Scientist: This nanobody covers a surface of a Streptomyces polyketide cyclase made up of a helical face, an adjoining strand and the N-terminal loop. Numbering runs sequentially along each chain, not by an antibody scheme.

Target: MIPVNDKPLSKRTPEEVYASHGAALMAEDLDALAANFAEDAVIITPAGVRHGKDGARQNFTQLFSDLPQAEWDMKTTLFGGEILFLEWSATSAENNATHGVDTFVIRDGLIQAQTVRYALTPKSR

Starting binder: QVQLQESGGGLVQPGGSLRLSCAASGFTFISLGMSWVRQAPGEGREWVSSINLKGDNTYYDDSVKGRFTIARDNVKNTLYLLMDSLKSDDTAVYYCTTWVSRPGTHHSRAVWGQGTQVTVSS

Folding the sequences together gives this model.
Amino acid sequence: MIPVNDKPLSKRTPEEVYASHGAALMAEDLDALAANFAEDAVIITPAGVRHGKDGARQNFTQLFSDLPQAEWDMKTTLFGGEILFLEWSATSAENNATHGVDTFVIRDGLIQAQTVRYALTPKSR
Amino acid sequence: QVQLQESGGGLVQPGGSLRLSCAASGFTFISLGMSWVRQAPGEGREWVSSINLKGDNTYYDDSVKGRFTIARDNVKNTLYLLMDSLKSDDTAVYYCTTWVSRPGTHHSRAVWGQGTQVTVSS
Repeated sequence: MIPVNDKPLSKRTPEEVYASHGAALMAEDLDALAANFAEDAVIITPAGVRHGKDGARQNFTQLFSDLPQAEWDMKTTLFGGEILFLEWSATSAENNATHGVDTFVIRDGLIQAQTVRYALTPKSR
Repeated sequence: QVQLQESGGGLVQPGGSLRLSCAASGFTFISLGMSWVRQAPGEGREWVSSINLKGDNTYYDDSVKGRFTIARDNVKNTLYLLMDSLKSDDTAVYYCTTWVSRPGTHHSRAVWGQGTQVTVSS
């Protein structure tokens, strides 16, 4: 038997959820990303409001279309209890993103809410 | 600067075992733990496993649970992936990756190794 850390998802701290989120983001693994969201999560972008794991998949599908195989620069990562504030930029073959800002609410080991905004600029030609 | 270098890949028959290593240098900038990610030819990347900074919380994709074990040695700054019961679907280039920051800052960046090839075939 291989000893595996089977800590229930509900026991994860916000920092552990963010670490899982970051690993899934780097892999561009939509299933791994969605697994960190609550079934009733609320996800808000300038384009509108989406819900749950399916909403997360839709938003990250768009993100990876905008920024394929991106190199991520998390300029600011700050935890305040259940709230995570991210400020970021990214470079990719298609576009760069500047002024990326996310807020996450993380409770019971899952992302309960996310807001996210970023500005796309075409890759310098 | 943090650099990551994977090793230990190779050709193995189905049911075989391999141990991958990832040597990290530039230790003062490592944060958030470390991960293994794999990519088969013509496929997207797939997250495989992660381990926290301390090494006492480990996470696995369902496709590798019970077969793969992630571990780290923080004295040697080395990440490991022990792979047992290998299948043809495990054929891929395996990368280690991490988020790098220094204590007292809120800034981090993703760092990737060059990868090591694992091939499972009869």

Colleague: The binder's CDR2 lies by the N-terminal loop, CDR3 follows the strand, and framework side chains help cover the helices. All structures and outcomes here are computed predictions, not measurements.

Scientist: Does the first trial, N57D with S108Q, make this a weaker binder?

Colleague: Yes, it is predicted to be weaker. Originally, binder N57 hydrogen-bonds to target E16, and binder S108 pairs backbones with target M74. The variant cannot be placed reliably, so repulsion between the new aspartate and E16 is only a possibility. The starting sequence remains the working design.

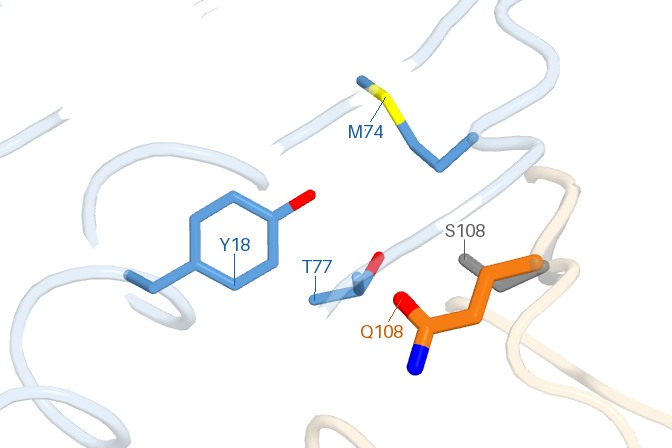
S108Q beside target Y18, M74 and T77, with the old side chain gray, the new one orange and target residues blue. Throughout, dashed lines are the polar contacts of just the one model drawn; some don't hold up in repeat predictions, and the text doesn't count them.

Scientist: What happens to affinity with N52M?

Colleague: Predicted affinity rises sharply. In CDR2, N52 has no lasting contact, whereas methionine lies against target E16 and A19, plausibly covering their nonpolar carbons. Binder L32 and Y59 also gain contacts with target E15 and K7, respectively, and binder W99 hydrogen-bonds to the backbone of target G22. N52M enters the working design.

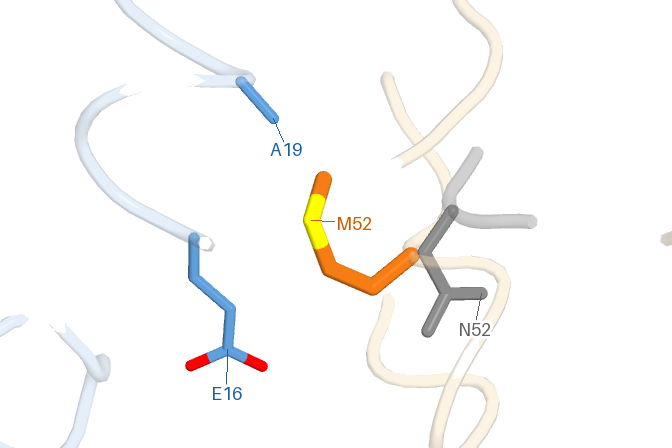
N52M beside target E16 and A19.

Scientist: Does binding survive G55S with S108Q intact?

Colleague: Yes, and it is predicted to improve. Serine gives CDR2 a hydrogen bond to target E16 that glycine lacks. The longer glutamine keeps the backbone pairing with target M74 and adds hydrogen bonds to target Y18 and T77. Binder L82 picks up target M1, while binder R109 loses a salt bridge to target D73. Both changes carry forward, though neither can be credited alone.

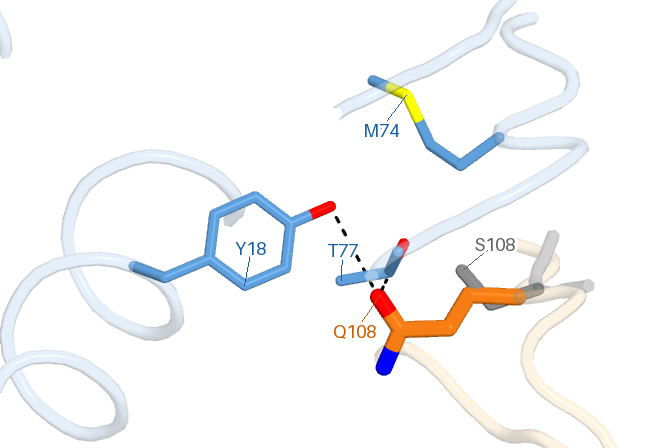
S108Q with target Y18, M74 and T77.

Scientist: Would L32Y with Q108E keep, gain or lose binding?

Colleague: It is expected to lose a great deal. In CDR1, L32 rests against target E15, but tyrosine finds no stable partner. Glutamate keeps the backbone pairing but no longer hydrogen-bonds to target Y18 or T77, and binder S55 loses its bond to target E16. Either the ring's bulk or the added charge could be responsible, and neither change is kept.

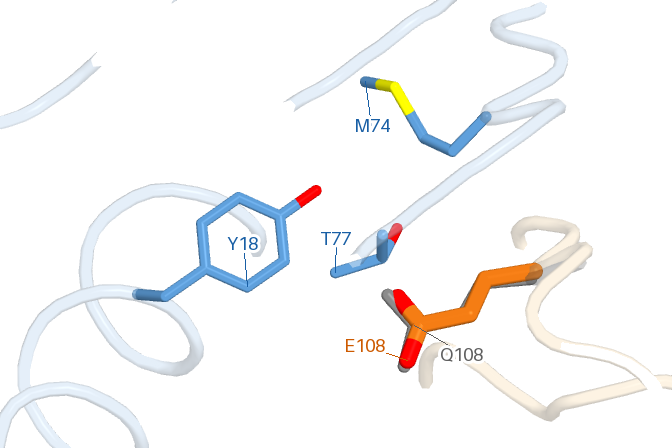
Q108E near target Y18, M74 and T77.

Scientist: Is D56L tolerated without loss of affinity?

Colleague: Yes, modelled affinity is about unchanged. Aspartate and leucine both merely graze target V4 and N5, suggesting that this CDR2 side chain contributes little. The working design keeps D56.

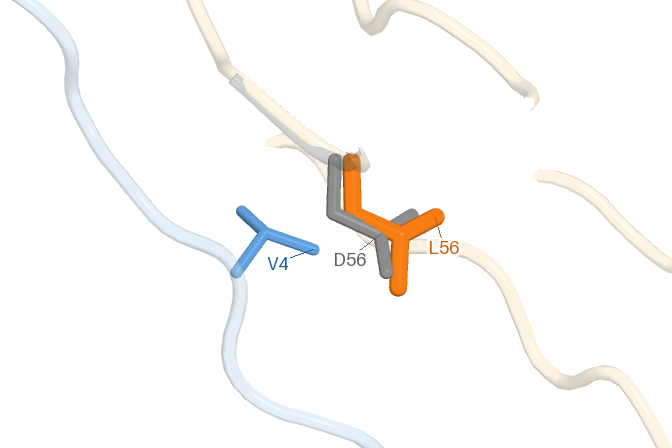
D56L beside target V4.

Scientist: Does D56G make it a weaker binder?

Colleague: Not weaker, just about equivalent in the prediction. Glycine retains only a faint touch on target N5, and binder L82 leaves target M1 at no evident cost. D56 stays.

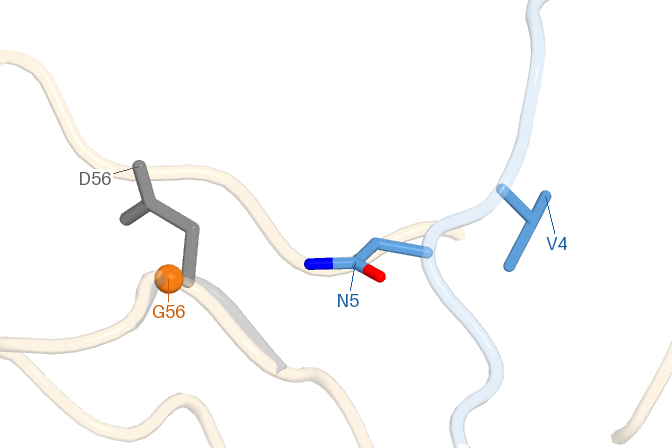
D56G beside target V4 and N5.

Scientist: How does affinity respond to Q108Y?

Colleague: Computed affinity holds steady. Tyrosine gives up the hydrogen bonds to target Y18 and T77, but leans on T77 and preserves the backbone bond to target M74. Those side-chain bonds therefore seem replaceable. Q108 stays.

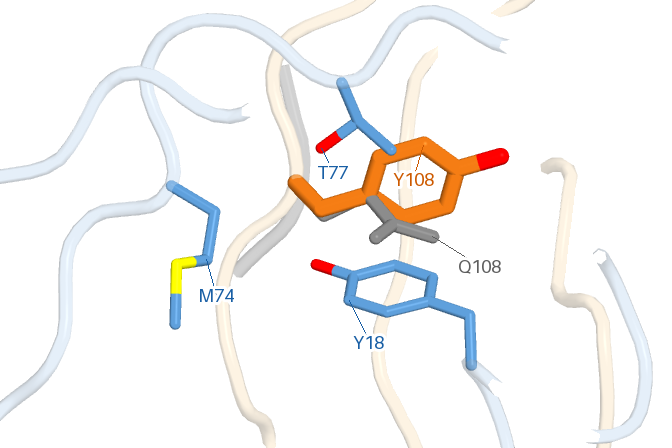
Q108Y with target Y18, M74 and T77.

Scientist: Does binding come through S50F and H106Q intact?

Colleague: No, predicted binding weakens greatly. Binder S50 only brushes target A23, while phenylalanine presses on target A19, and binder L32 loses target E15. In CDR3, glutamine preserves histidine's backbone bond to target T77 and its contact with target L78. Crowding by the ring is plausible, but this trial does not isolate it. Both changes are dropped.

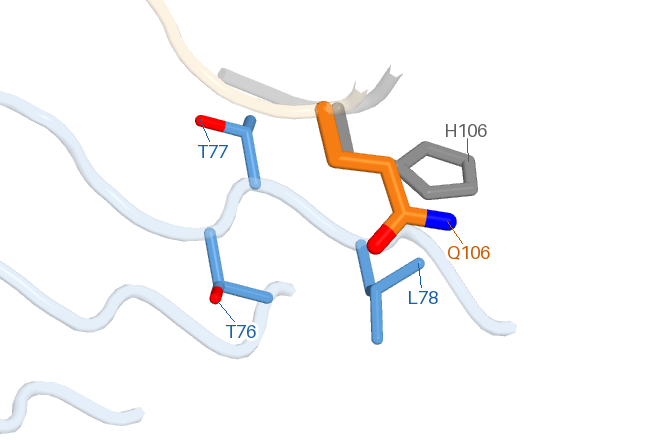
H106Q along target T76, T77 and L78.

Scientist: Is H106I expected to keep, gain or lose binding?

Colleague: It is expected to keep it. Isoleucine retains both of histidine's interactions and also touches target T76. The backbone pairing may matter more here than the side chain's identity. The working design retains H106.

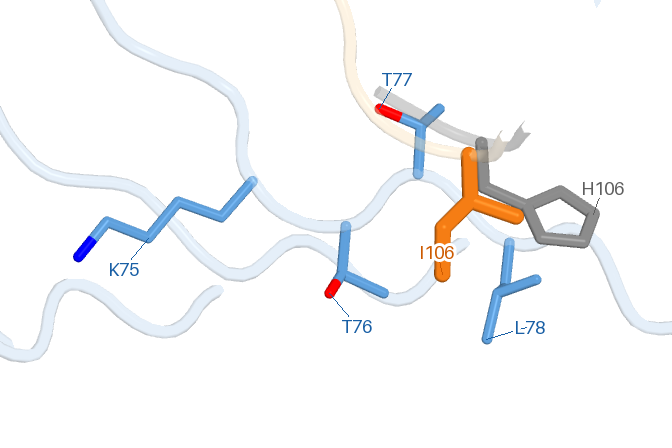
H106I along target K75, T76, T77 and L78.

Scientist: Is M52G tolerated without loss of affinity?

Colleague: No, much of the predicted affinity is lost. Glycine has no side chain to replace methionine against target E16 and A19. Binder L32 also loses target E15, and binder W99 its bond to target G22, suggesting that methionine helps seat the neighboring loops. M52 stays.

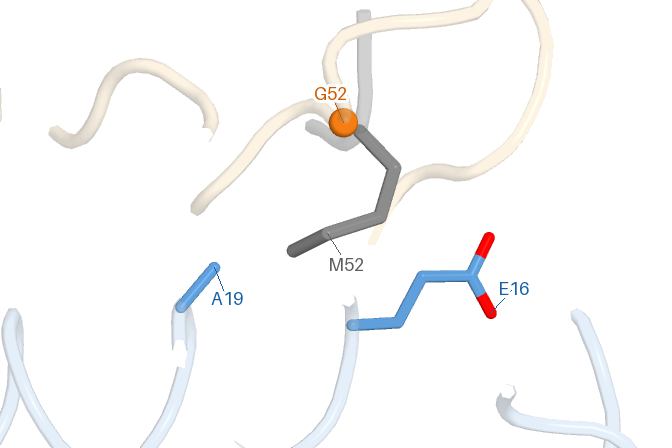
M52G beside target E16 and A19.

Scientist: Do M52D and N57D together weaken the binder?

Colleague: Yes, it is modelled as far weaker. Binder D52 still touches target E16 but gives up target A19. Binder N57 lies against target K7 and hydrogen-bonds to E16, whereas aspartate loses that bond and forms a salt bridge with K7. Both new negative charges sit near E16, so repulsion and lost packing probably outweigh the bridge. Neither is adopted.

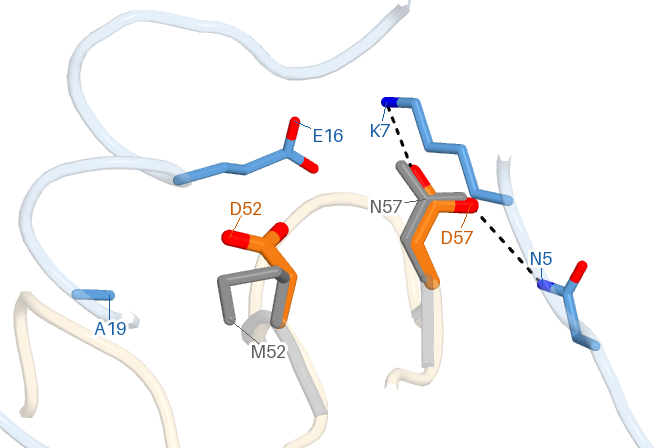
N57D and M52D among target N5, K7, E16 and A19.

Scientist: What happens to affinity when W99Y is introduced?

Colleague: Predicted affinity stays level. The smaller ring in CDR3 loses target W72, but still contacts target G22, M26 and M74 and hydrogen-bonds to the G22 backbone. Binder L32 and W47 gain contacts with target Y18 and D29, respectively. Another aromatic hydrogen-bond donor apparently suffices, though W99 remains in the working design.

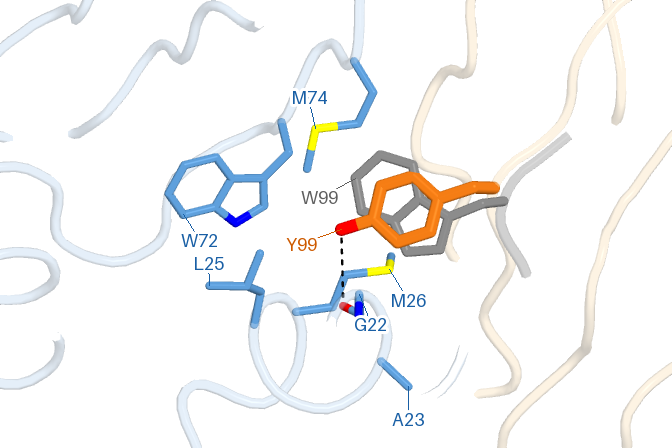
W99Y among target G22, M26, W72 and M74.

Scientist: Does binding survive D56G with Q108H?

Colleague: Yes, essentially intact in the prediction. Glycine gives up aspartate's marginal contacts. Histidine keeps the bonds to target M74 and T77 but not to target Y18, again suggesting that this last bond is dispensable. Binder L32 now touches Y18, and binder K65 forms a salt bridge with target D6. Neither change carries forward.

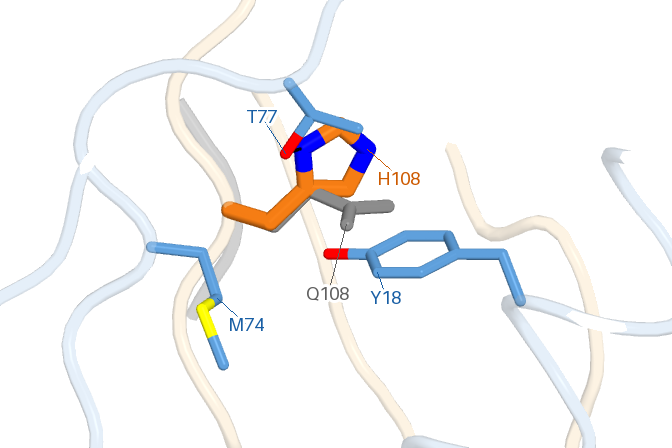
Q108H near target Y18, M74 and T77.

Scientist: Should L32R keep, gain or lose binding?

Colleague: It is predicted to lose heavily. Arginine touches target E15 just as leucine does, with no salt bridge despite the opposite charges. Binder Q108 loses its bond to target Y18, but other variants tolerate that, so the contacts do not explain a drop this large. L32 stays.

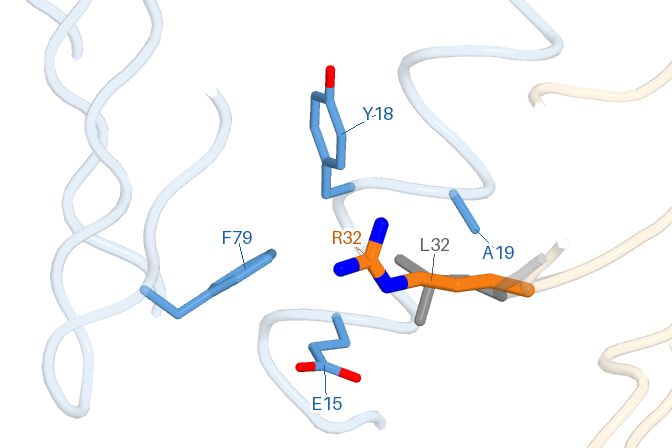
L32R among target E15, Y18, A19 and F79.

Scientist: Are L32G and N57G tolerated together?

Colleague: No, computed affinity falls steeply. Binder position 32 trades its contact with target E15 for a glancing one with target A19, and position 57 lets go of target K7 and E16. The hydrogen bonds to target G22 and Y18 also disappear. Lost packing and looser loops may both contribute, and the pair is discarded.

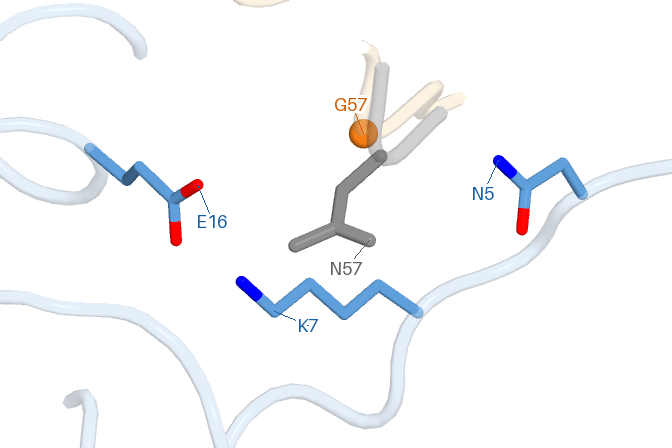
N57G near target N5, K7 and E16.

Scientist: Does H106Y with H107Y give a weaker binder?

Colleague: Yes, a weaker one is predicted. Binder Y106 keeps histidine's contacts and adds target T76. Binder Y107 keeps the hydrogen bond to target D73 and the packing against D73 and K75, and adds target M74. Only the seemingly dispensable contact with target M1 goes, so the contacts offer no clear cause. Both histidines stay.

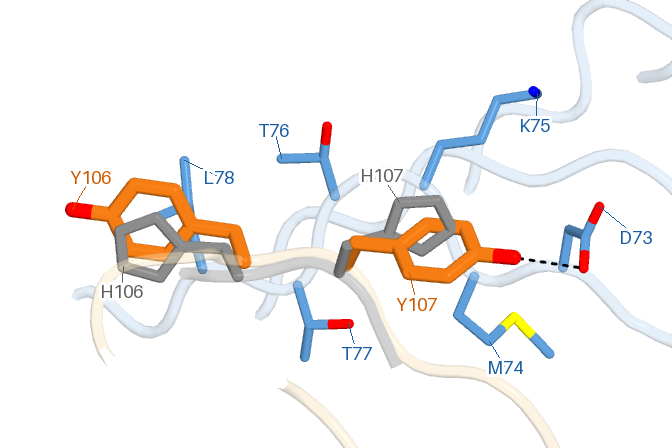
H106Y and H107Y along target D73 through L78.

Scientist: What does G33F with N57Y do to affinity?

Colleague: Modelled affinity falls a long way. In CDR1, G33 hardly reaches target A19, while phenylalanine sits against target G22 and A23. Tyrosine lies on target N5 and K7 but lacks asparagine's bond to target E16. Binder S55 loses its E16 bond too, binder Y59 leaves target L9, and binder L32 shifts from target E15 to Y18. The added bulk may displace the loops, though neither change can be singled out. Neither is kept.

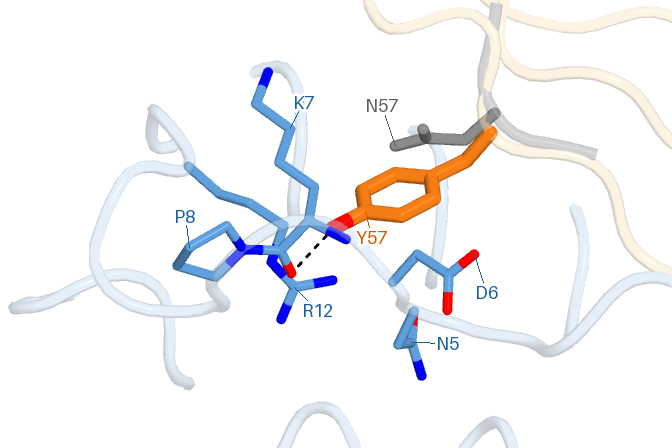
N57Y near target N5, D6, K7, P8 and R12, with the old binder laid onto the new pose.

Scientist: Which design comes out best overall?

Colleague: The one carrying N52M, G55S and S108Q. It is predicted to bind far better than the start, with a confidently modelled interface.

Final binder: QVQLQESGGGLVQPGGSLRLSCAASGFTFISLGMSWVRQAPGEGREWVSSIMLKSDNTYYDDSVKGRFTIARDNVKNTLYLLMDSLKSDDTAVYYCTTWVSRPGTHHQRAVWGQGTQVTVSS

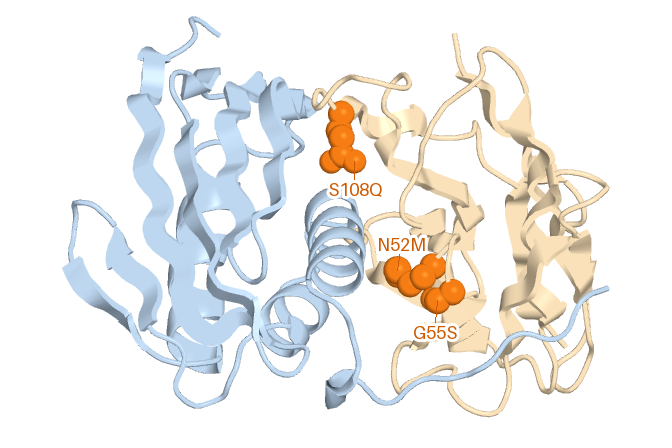
The final complex, with the target pale blue, the binder pale orange and side chains that differ from the start as orange spheres.

Scientist: What does this target want from a binder?

Colleague: The predictions favor a flexible nonpolar side chain, methionine, at binder position 52 against target E16 and A19. Around it, they favor neutral hydrogen-bond donors at binder 55 and 57 facing E16, and leucine at 32 beside target E15.

Binder position 99 suits an aromatic donor, tryptophan or tyrosine, over target G22, M26 and M74. Binder T97, A110 and W112 also surround M26, and framework V37, R45 and W47 cover the adjoining surface, though no trial varies these. Binder 106 and 108 pair backbones with the target strand and accept some variety: histidine or isoleucine at 106, and glutamine, histidine or tyrosine at 108. Binder 56 appears permissive.

The predictions disfavor glycine at binder 52, arginine at 32, and a pair of acids beside target E16. They also suggest caution with replacing binder N57, with glutamate at 108, and with large rings at 32, 33, 50 or both 106 and 107, although that evidence comes only from paired changes.